# Substitutions in a minibinder against a DUF2314 protein

The starting design was an 86-residue, four-helix minibinder against a DUF2314 domain-containing protein from Pseudomonadota.

Starting design: MTTKELIEKIEKIIKFVEEEIKKEKNEELKKVLKEMREALKILLEIVKEDGKDAARWIKAMGMNLKELYAKYKELTGDDSFDYYFQ

Target: MMKFALMLLPLFSGLSYAAEKIADKHQMVNVQDKNMAMAMEKARSTLDSFLAMSRNPPAGATGFKLKVMMSDDNGVEHFWMSPFKEVNSGFAGILANEPKVVKSVEWGKFYVFKREQISDWGYERDGKQMGSFTVCALFKSMPKDEVARYKKDYGFTCES

A model of the two together, with the target as the first chain:
């Protein structure tokens, strides 16, 4: 065990990166809501186009992320994973939201997940939030002034 | 450190963990070692694909390894590596 720990030290030397923290609503996936179900279906049916774009981003496109369903004995919660990579076993991503329900996961750690766990996708282009269909679905049940603030602060248009 | 040097280092660590798994008789500690091996294999795959973004993923791996070290301490009572996981 002592040799194992010593071999890991050079990997962590000189690293000073803050994990990404995404402020948009991550717990707001209600599967009983028809608008939410349509949003998740839109995301899943367009996922391949999104993934192709993420491999070869157009100018001005950044912040490619996946929303991922996770669960434990405490319940089900959906998390933004940013950044993410396609890997042989599915996907790997760095958890970008503070957990509120699922206690077995932690902000800033990476996790492996399968395509079937993906419930949304998103990216930013020229200050505008693209995709994020589940957040836009939630806006339909929120106070209008709160929605207007989110659209202004985070660039949501919700037009596609 | 170059991307090639990083890959070689990760490969060496994976081999070391695989040897420790073979030696380990405690099933819970063996499970911890296997989890470390799988996480390192994923990191290796990411670095081979895009070594320039490796620092962010290595930092995230450090978070995962901190959790695994906590399990190791619980199982063994050995806190001699606390300095490296603060």
């Amino acid at each position: 065990m002592m040799k194992f720990a010593l071999m890991l030290l050079p990997l962590f030397s000189g690293l000073s990166y803050a994990a990404e923290k995404i402020a948009d609503k991550h717990q707001m996936v209600n599967v009983q809501d028809k608008n939410m179900a349509m949003a998740m279906e839109k995301a899943r049916s367009t996922l391949d186009s999104f993934l192709a774009m993420s491999r070869n981003p157009p100018a001005g496109a950044t912040g490619f992320k996946l929303k991922v369903m996770m669960s434990d004995d405490n319940g089900v919660e959906h998390f933004w994973m940013s950044p993410f990579k396609e890997v042989n076993s599915g996907f790997a991503g760095i958890l970008a939201n503070e957990p509120k329900v699922v206690k077995s996961v932690e902000w800033g750690k990476f996790y492996v997940f399968k395509r079937e766990q993906i419930s949304d996708w998103g990216y930013e282009r020229d200050g505008k939030q693209m995709g994020s269909f589940t957040v836009c679905a939630l806006f339909k049940s929120m106070p209008k002034d709160e929605v207007a603030r989110y659209k202004k602060d985070y660039g949501f248009t919700c037009e596609s | 450190m170059t991307t090639k040097e990083l890959i070689e280092k990760i490969e060496k660590i994976i081999k070391f963990v695989e040897e420790e798994i073979k030696k380990e008789k405690n099933e819970e500690l063996k499970k911890v070692l296997k989890e470390m091996r799988e996480a390192l294999k994923i990191l290796l795959e990411i670095v081979k694909e895009d070594g320039k973004d490796a620092a962010r993923w290595i930092k995230a791996m450090g978070m995962n390894l901190k959790e695994l070290y906590a399990k190791y301490k619980e199982l063994t009572g050995d806190d001699s590596f606390d300095y490296y996981f603060q």

Binder helices 2 and 3 lay against the target's strands, where binder Trp57 touched a broad patch including Pro83, Ile94 and Phe110. All four helices also met the target's hydrophobic N-terminal segment. Every structure and binding outcome here was predicted by a model, not measured.

Each variant was built on the current lead, initially the starting design, and replaced it only by coming out ahead.

## 1. K9D

Binder Lys9, in helix 1, rested against target Pro10. With aspartate there, predicted binding was about unchanged. Asp9 only grazed the proline, suggesting that this contact mattered little.

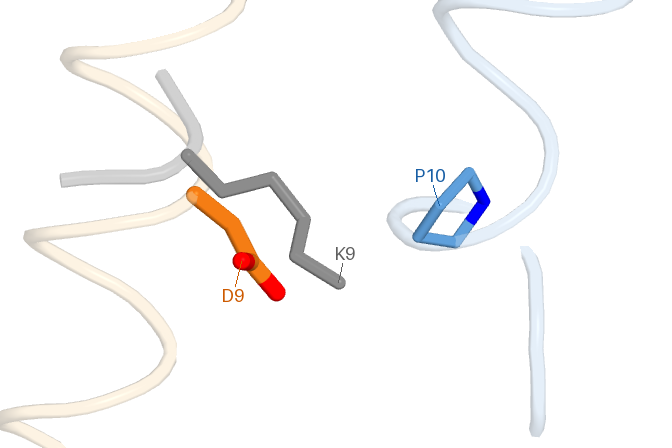
K9D beside target Pro10, with the old side chain gray, the new one orange and target residues blue. In every panel, a dashed line is a polar contact in that particular model; the description keeps to bonds found in a majority of the models.

## 2. A60K

Binder Ala60, in helix 3, sat against target Ile94 and Phe110. The lysine variant came out far behind in the prediction. It could not be placed reliably on the target, perhaps because a long, charged side chain did not fit this hydrophobic spot.

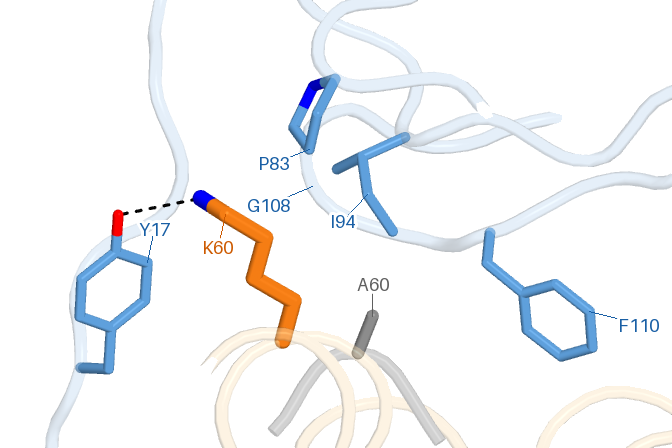
A60K with target Tyr17, Pro83, Ile94 and Phe110.

## 3. Y72W

Binder Tyr72, late in helix 3, touched target Met1. Tryptophan came out level in the prediction. It kept that contact, so either ring apparently served.

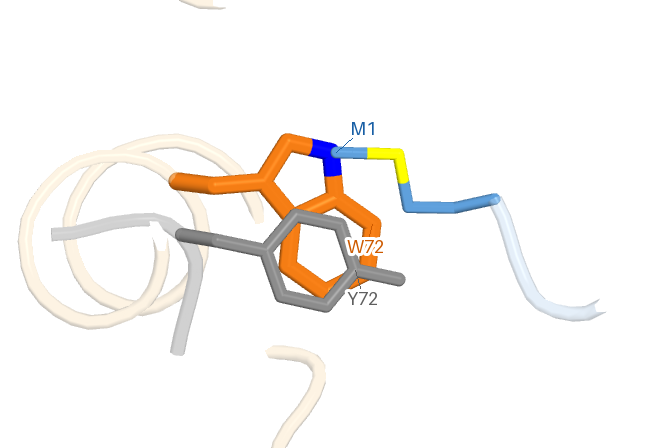
Y72W beside target Met1.

## 4. D53K

Binder Asp53, early in helix 3, only brushed target Lys85. Reversing its charge left expected binding much the same. Lys53 found no lasting partner, while binder Arg56 traded contact with target Ile94 for a salt bridge to target Glu20.

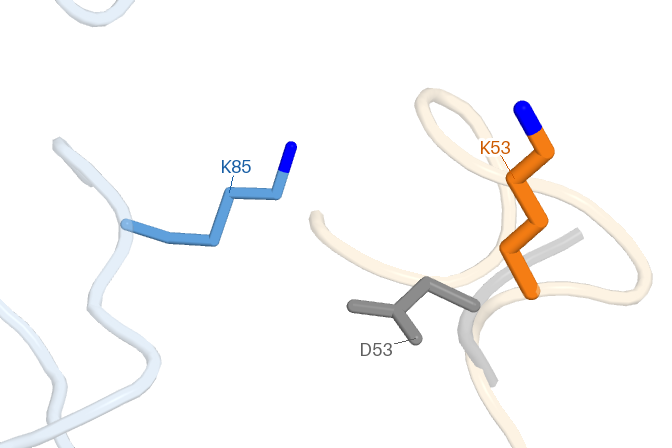
D53K with target Lys85.

## 5. M61I

Binder Met61, in helix 3, lay against target Phe110. The isoleucine variant was expected to be a much stronger binder and became the current lead.

Ile61 touched the same ring. In binder helix 2, Glu38 gained a hydrogen bond to target Ser89 and contact with target Val112, and Leu43 reached target Phe12, although Glu45 lost its hydrogen bond to the target's Asn88 backbone. A shorter side chain, branched at the beta carbon, may have let the helices seat better than flexible methionine did.

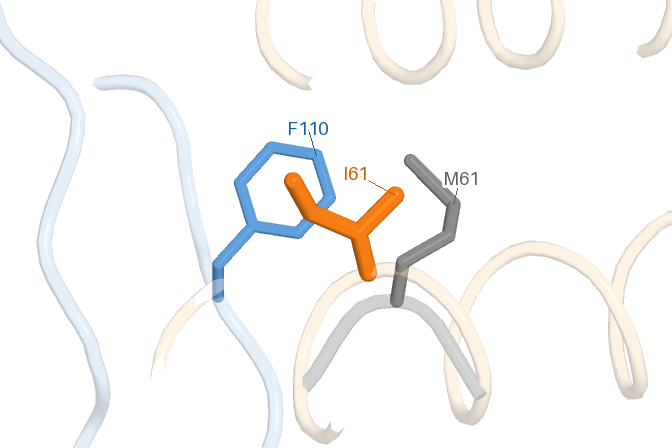
M61I beside target Phe110.

## 6. A39G

Binder Ala39, in helix 2, also touched target Phe110. Glycine put the design behind in the prediction. Gly39 hardly reached the ring, and binder Leu43 lost target Phe12. Removing the methyl group probably cost both packing and helix stability.

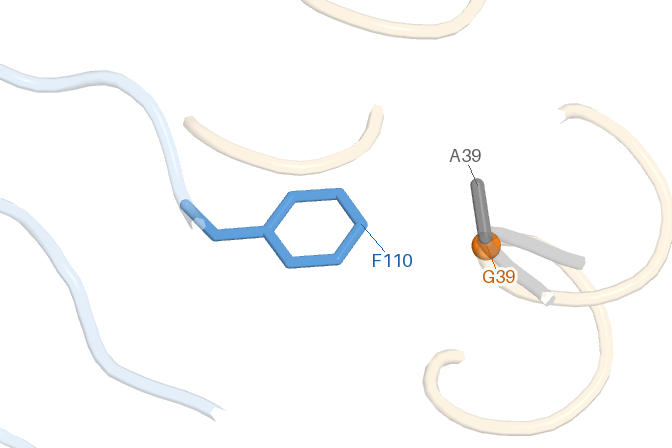
A39G beside target Phe110.

## 7. L65I

Binder Leu65, in helix 3, contacted target Phe12. The prediction scarcely distinguished isoleucine from leucine. Ile65 kept that contact and added target Leu8, but binder Leu43 and Ile58 lost target Phe12, so gains and losses may have cancelled.

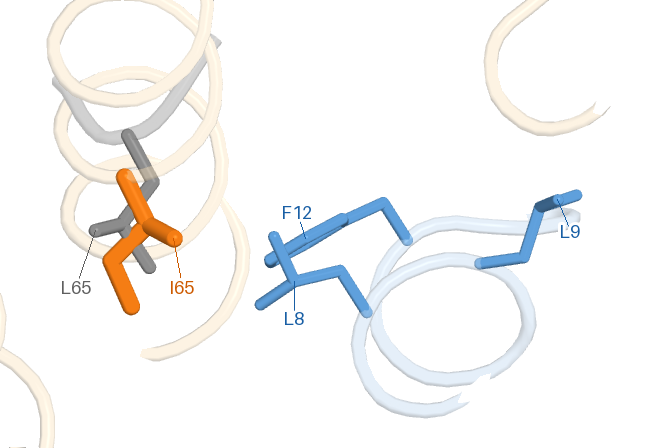
L65I with target Leu8, Leu9 and Phe12.

## 8. I10V

Binder Ile10, in helix 1, made glancing contact with target Leu8. The valine variant was expected to bind about as well as the current lead. Val10 met target Leu11, suggesting that either hydrophobic side chain could be accommodated.

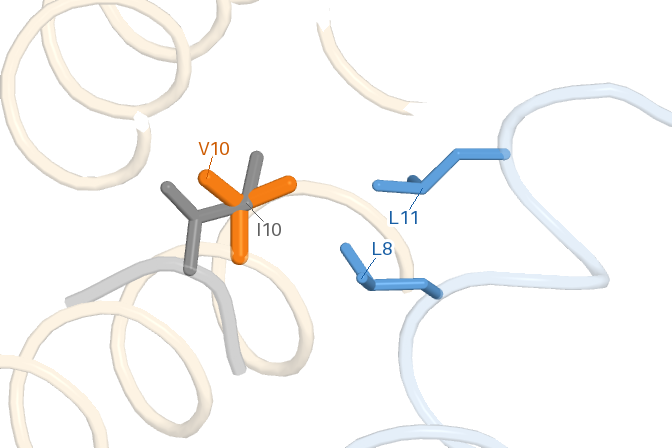
I10V with target Leu8 and Leu11.

## 9. R56F

In the current lead, binder Arg56 in helix 3 formed a salt bridge with target Glu20. Phenylalanine came out ahead in the prediction and was carried forward alongside M61I.

The pose shifted, and Phe56 settled against target Tyr17, Pro83 and Ile94. Binder Asp53 gained a salt bridge to target Lys85, and binder Glu45 regained its hydrogen bond to the target's Asn88 backbone, while binder Ala39 and Ile42 lost target Phe110. Covering a nonpolar patch with a ring was probably worth more than the old ion pair.

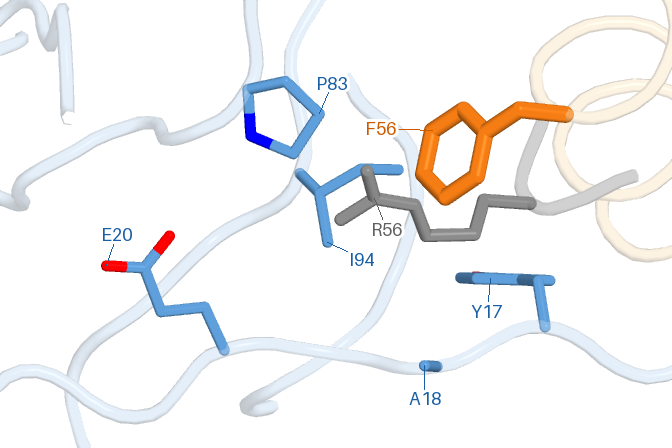
R56F with target Tyr17, Glu20, Pro83 and Ile94.

## 10. A60F

Binder Ala60 now touched target Tyr17 and Phe110. With phenylalanine, the design was expected to be a far weaker binder. The pose moved, and Phe60 met target Tyr17 and Ile94 but not Phe110. Its bulk likely kept helix 3 from seating closely.

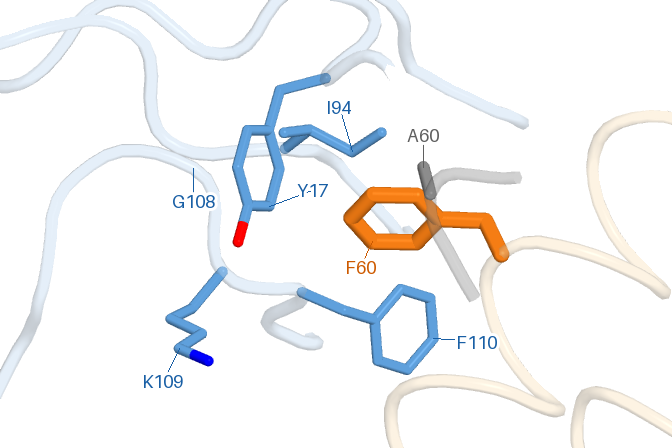
A60F with target Tyr17, Ile94 and Phe110.

## 11. F56L

Binder Phe56 covered target Tyr17, Pro83 and Ile94. Leucine fell behind in the prediction. It kept those partners and added target Ala19, but the pose shifted, breaking the links from binder Glu45 to target Asn88 and from binder Asp53 to target Lys85. The flat ring seemingly supplied a fit that hydrophobicity alone did not.

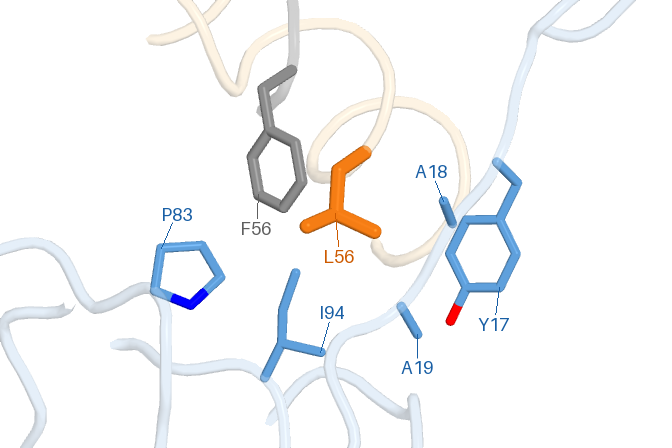
F56L with target Tyr17, Ala19, Pro83 and Ile94.

## 12. F16D

Binder Phe16, in helix 1, leaned on target Met2 and Phe4. Predicted binding held steady with aspartate. Asp16 only skimmed target Phe4 and Met7, which suggests that the ring had contributed little.

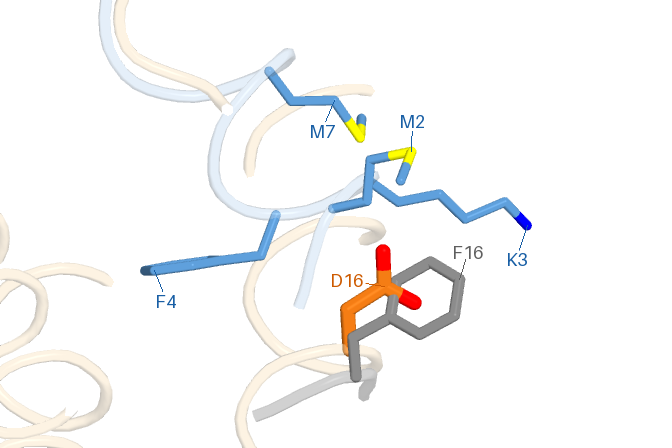
F16D with target Met2, Lys3, Phe4 and Met7.

## 13. A60L

Leucine replaced binder Ala60, the neighbor of target Tyr17 and Phe110. The prediction placed this variant far behind the current lead. Leu60 touched target Ile94 instead, while binder Phe56 and Trp57 both lost that residue. The larger side chain probably crowded them off it.

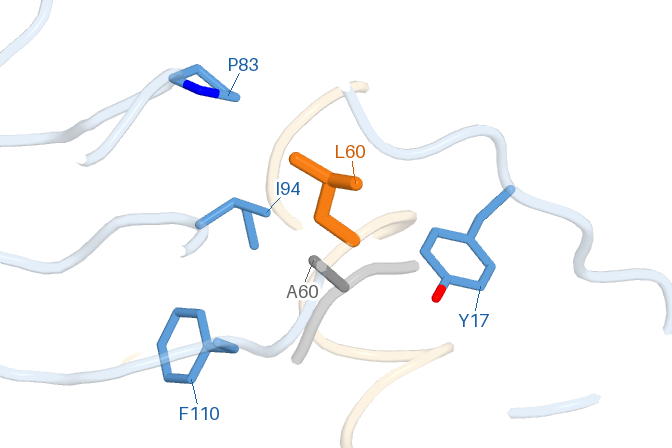
A60L with target Tyr17, Pro83, Ile94 and Phe110.

## 14. I61M

This substitution returned binder Ile61, in contact with target Phe110, to methionine. A much weaker binder was expected as a result. Met61 still touched the ring, and binder Lys59 lost target Tyr17. The contacts hardly explain so large a drop, though it agreed with a preference for a compact side chain.

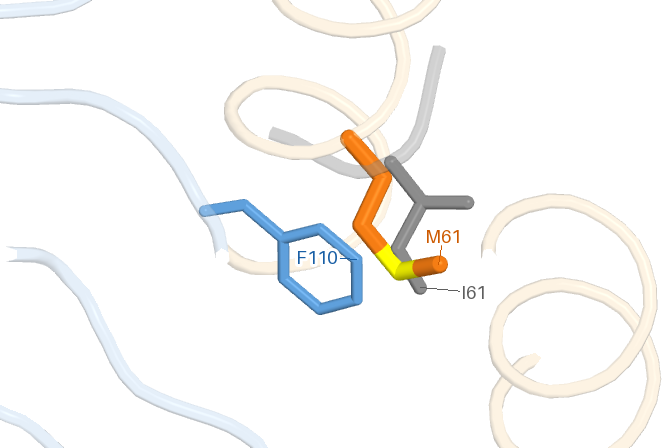
I61M beside target Phe110.

## 15. I61T

Threonine replaced binder Ile61, which lay against target Phe110. The variant came out about even in the prediction, so isoleucine stayed. Thr61 only grazed the ring, and binder Asp53 lost its salt bridge to target Lys85. Threonine shares isoleucine's beta branching, so shape likely mattered more than extensive hydrophobic contact.

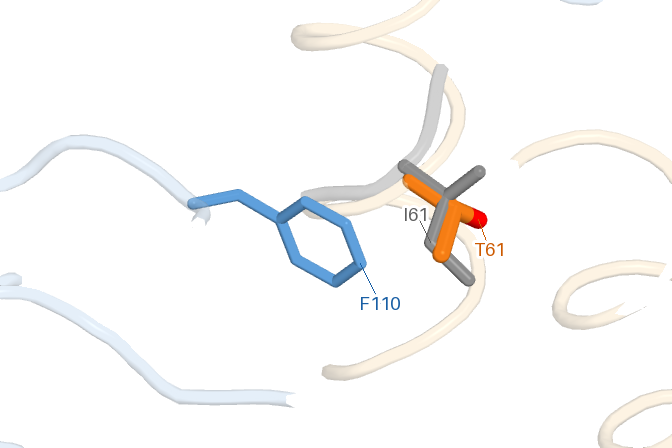
I61T beside target Phe110.

## 16. K66P

Binder Lys66, within helix 3, lay along target Phe12. Proline left the design far behind in the prediction. Pro66 held no stable target contact, and the pose shifted. Lacking a backbone amide hydrogen, proline probably distorted the main binding helix.

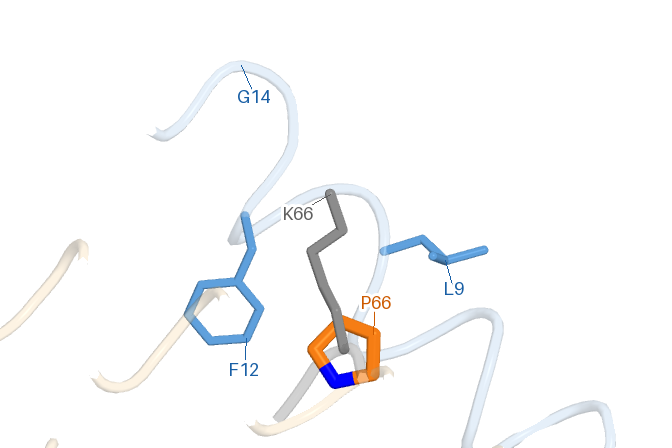
K66P with target Leu9, Phe12 and Gly14.

## 17. M36F

Binder Met36, in helix 2, had no persistent target contact in the current lead. Phenylalanine made no appreciable difference to expected binding. Binder Ile42 regained target Phe110, but Phe36 found no partner either, presumably because it lay outside the interface.

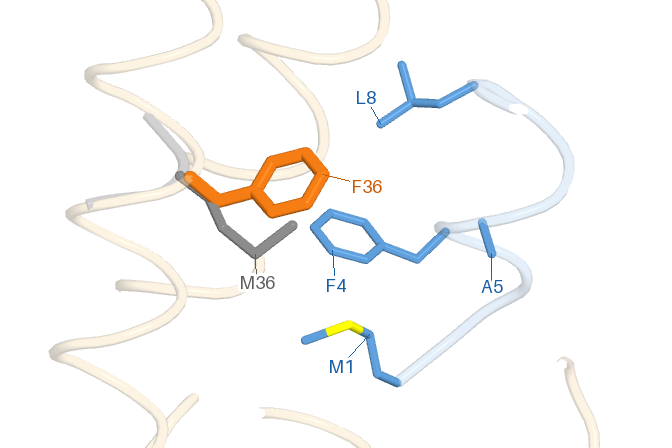
M36F with target Met1, Phe4, Ala5 and Leu8.

## The final design and what the target wants

The best design carried M61I+R56F. It came out far ahead of the starting design in the prediction, with a confidently modelled interface.

Final design: MTTKELIEKIEKIIKFVEEEIKKEKNEELKKVLKEMREALKILLEIVKEDGKDAAFWIKAIGMNLKELYAKYKELTGDDSFDYYFQ

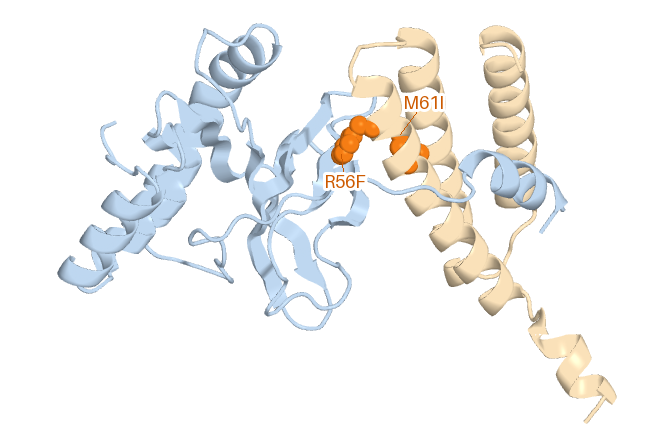
The final complex, with the target pale blue, the binder pale orange and the M61I+R56F side chains as orange spheres.

The predictions favor a binder whose helix 3 fits closely against target Tyr17, Pro83, Ile94 and Phe110. On the binder, that means an aromatic ring at position 56, a small residue such as alanine at 60, and a compact, beta-branched one, isoleucine or threonine, at 61. Binder Trp57 spanned the target's strands, bordered by polar links from binder Glu38, Glu45, Asp53 and Glu67 to target Ser89, Asn88, Lys85 and Lys109, respectively. Of these binder residues, only Asp53 was varied, without effect and before its salt bridge formed, so their roles are inferred from contacts.

Binder positions 9, 10, 16, 36, 65 and 72 tolerated the substitutions tried but offered no predicted gain. The predictions argue most strongly against bulk at binder position 60, methionine at 61 and proline at 66, and more moderately against glycine at 39 and arginine or leucine at 56.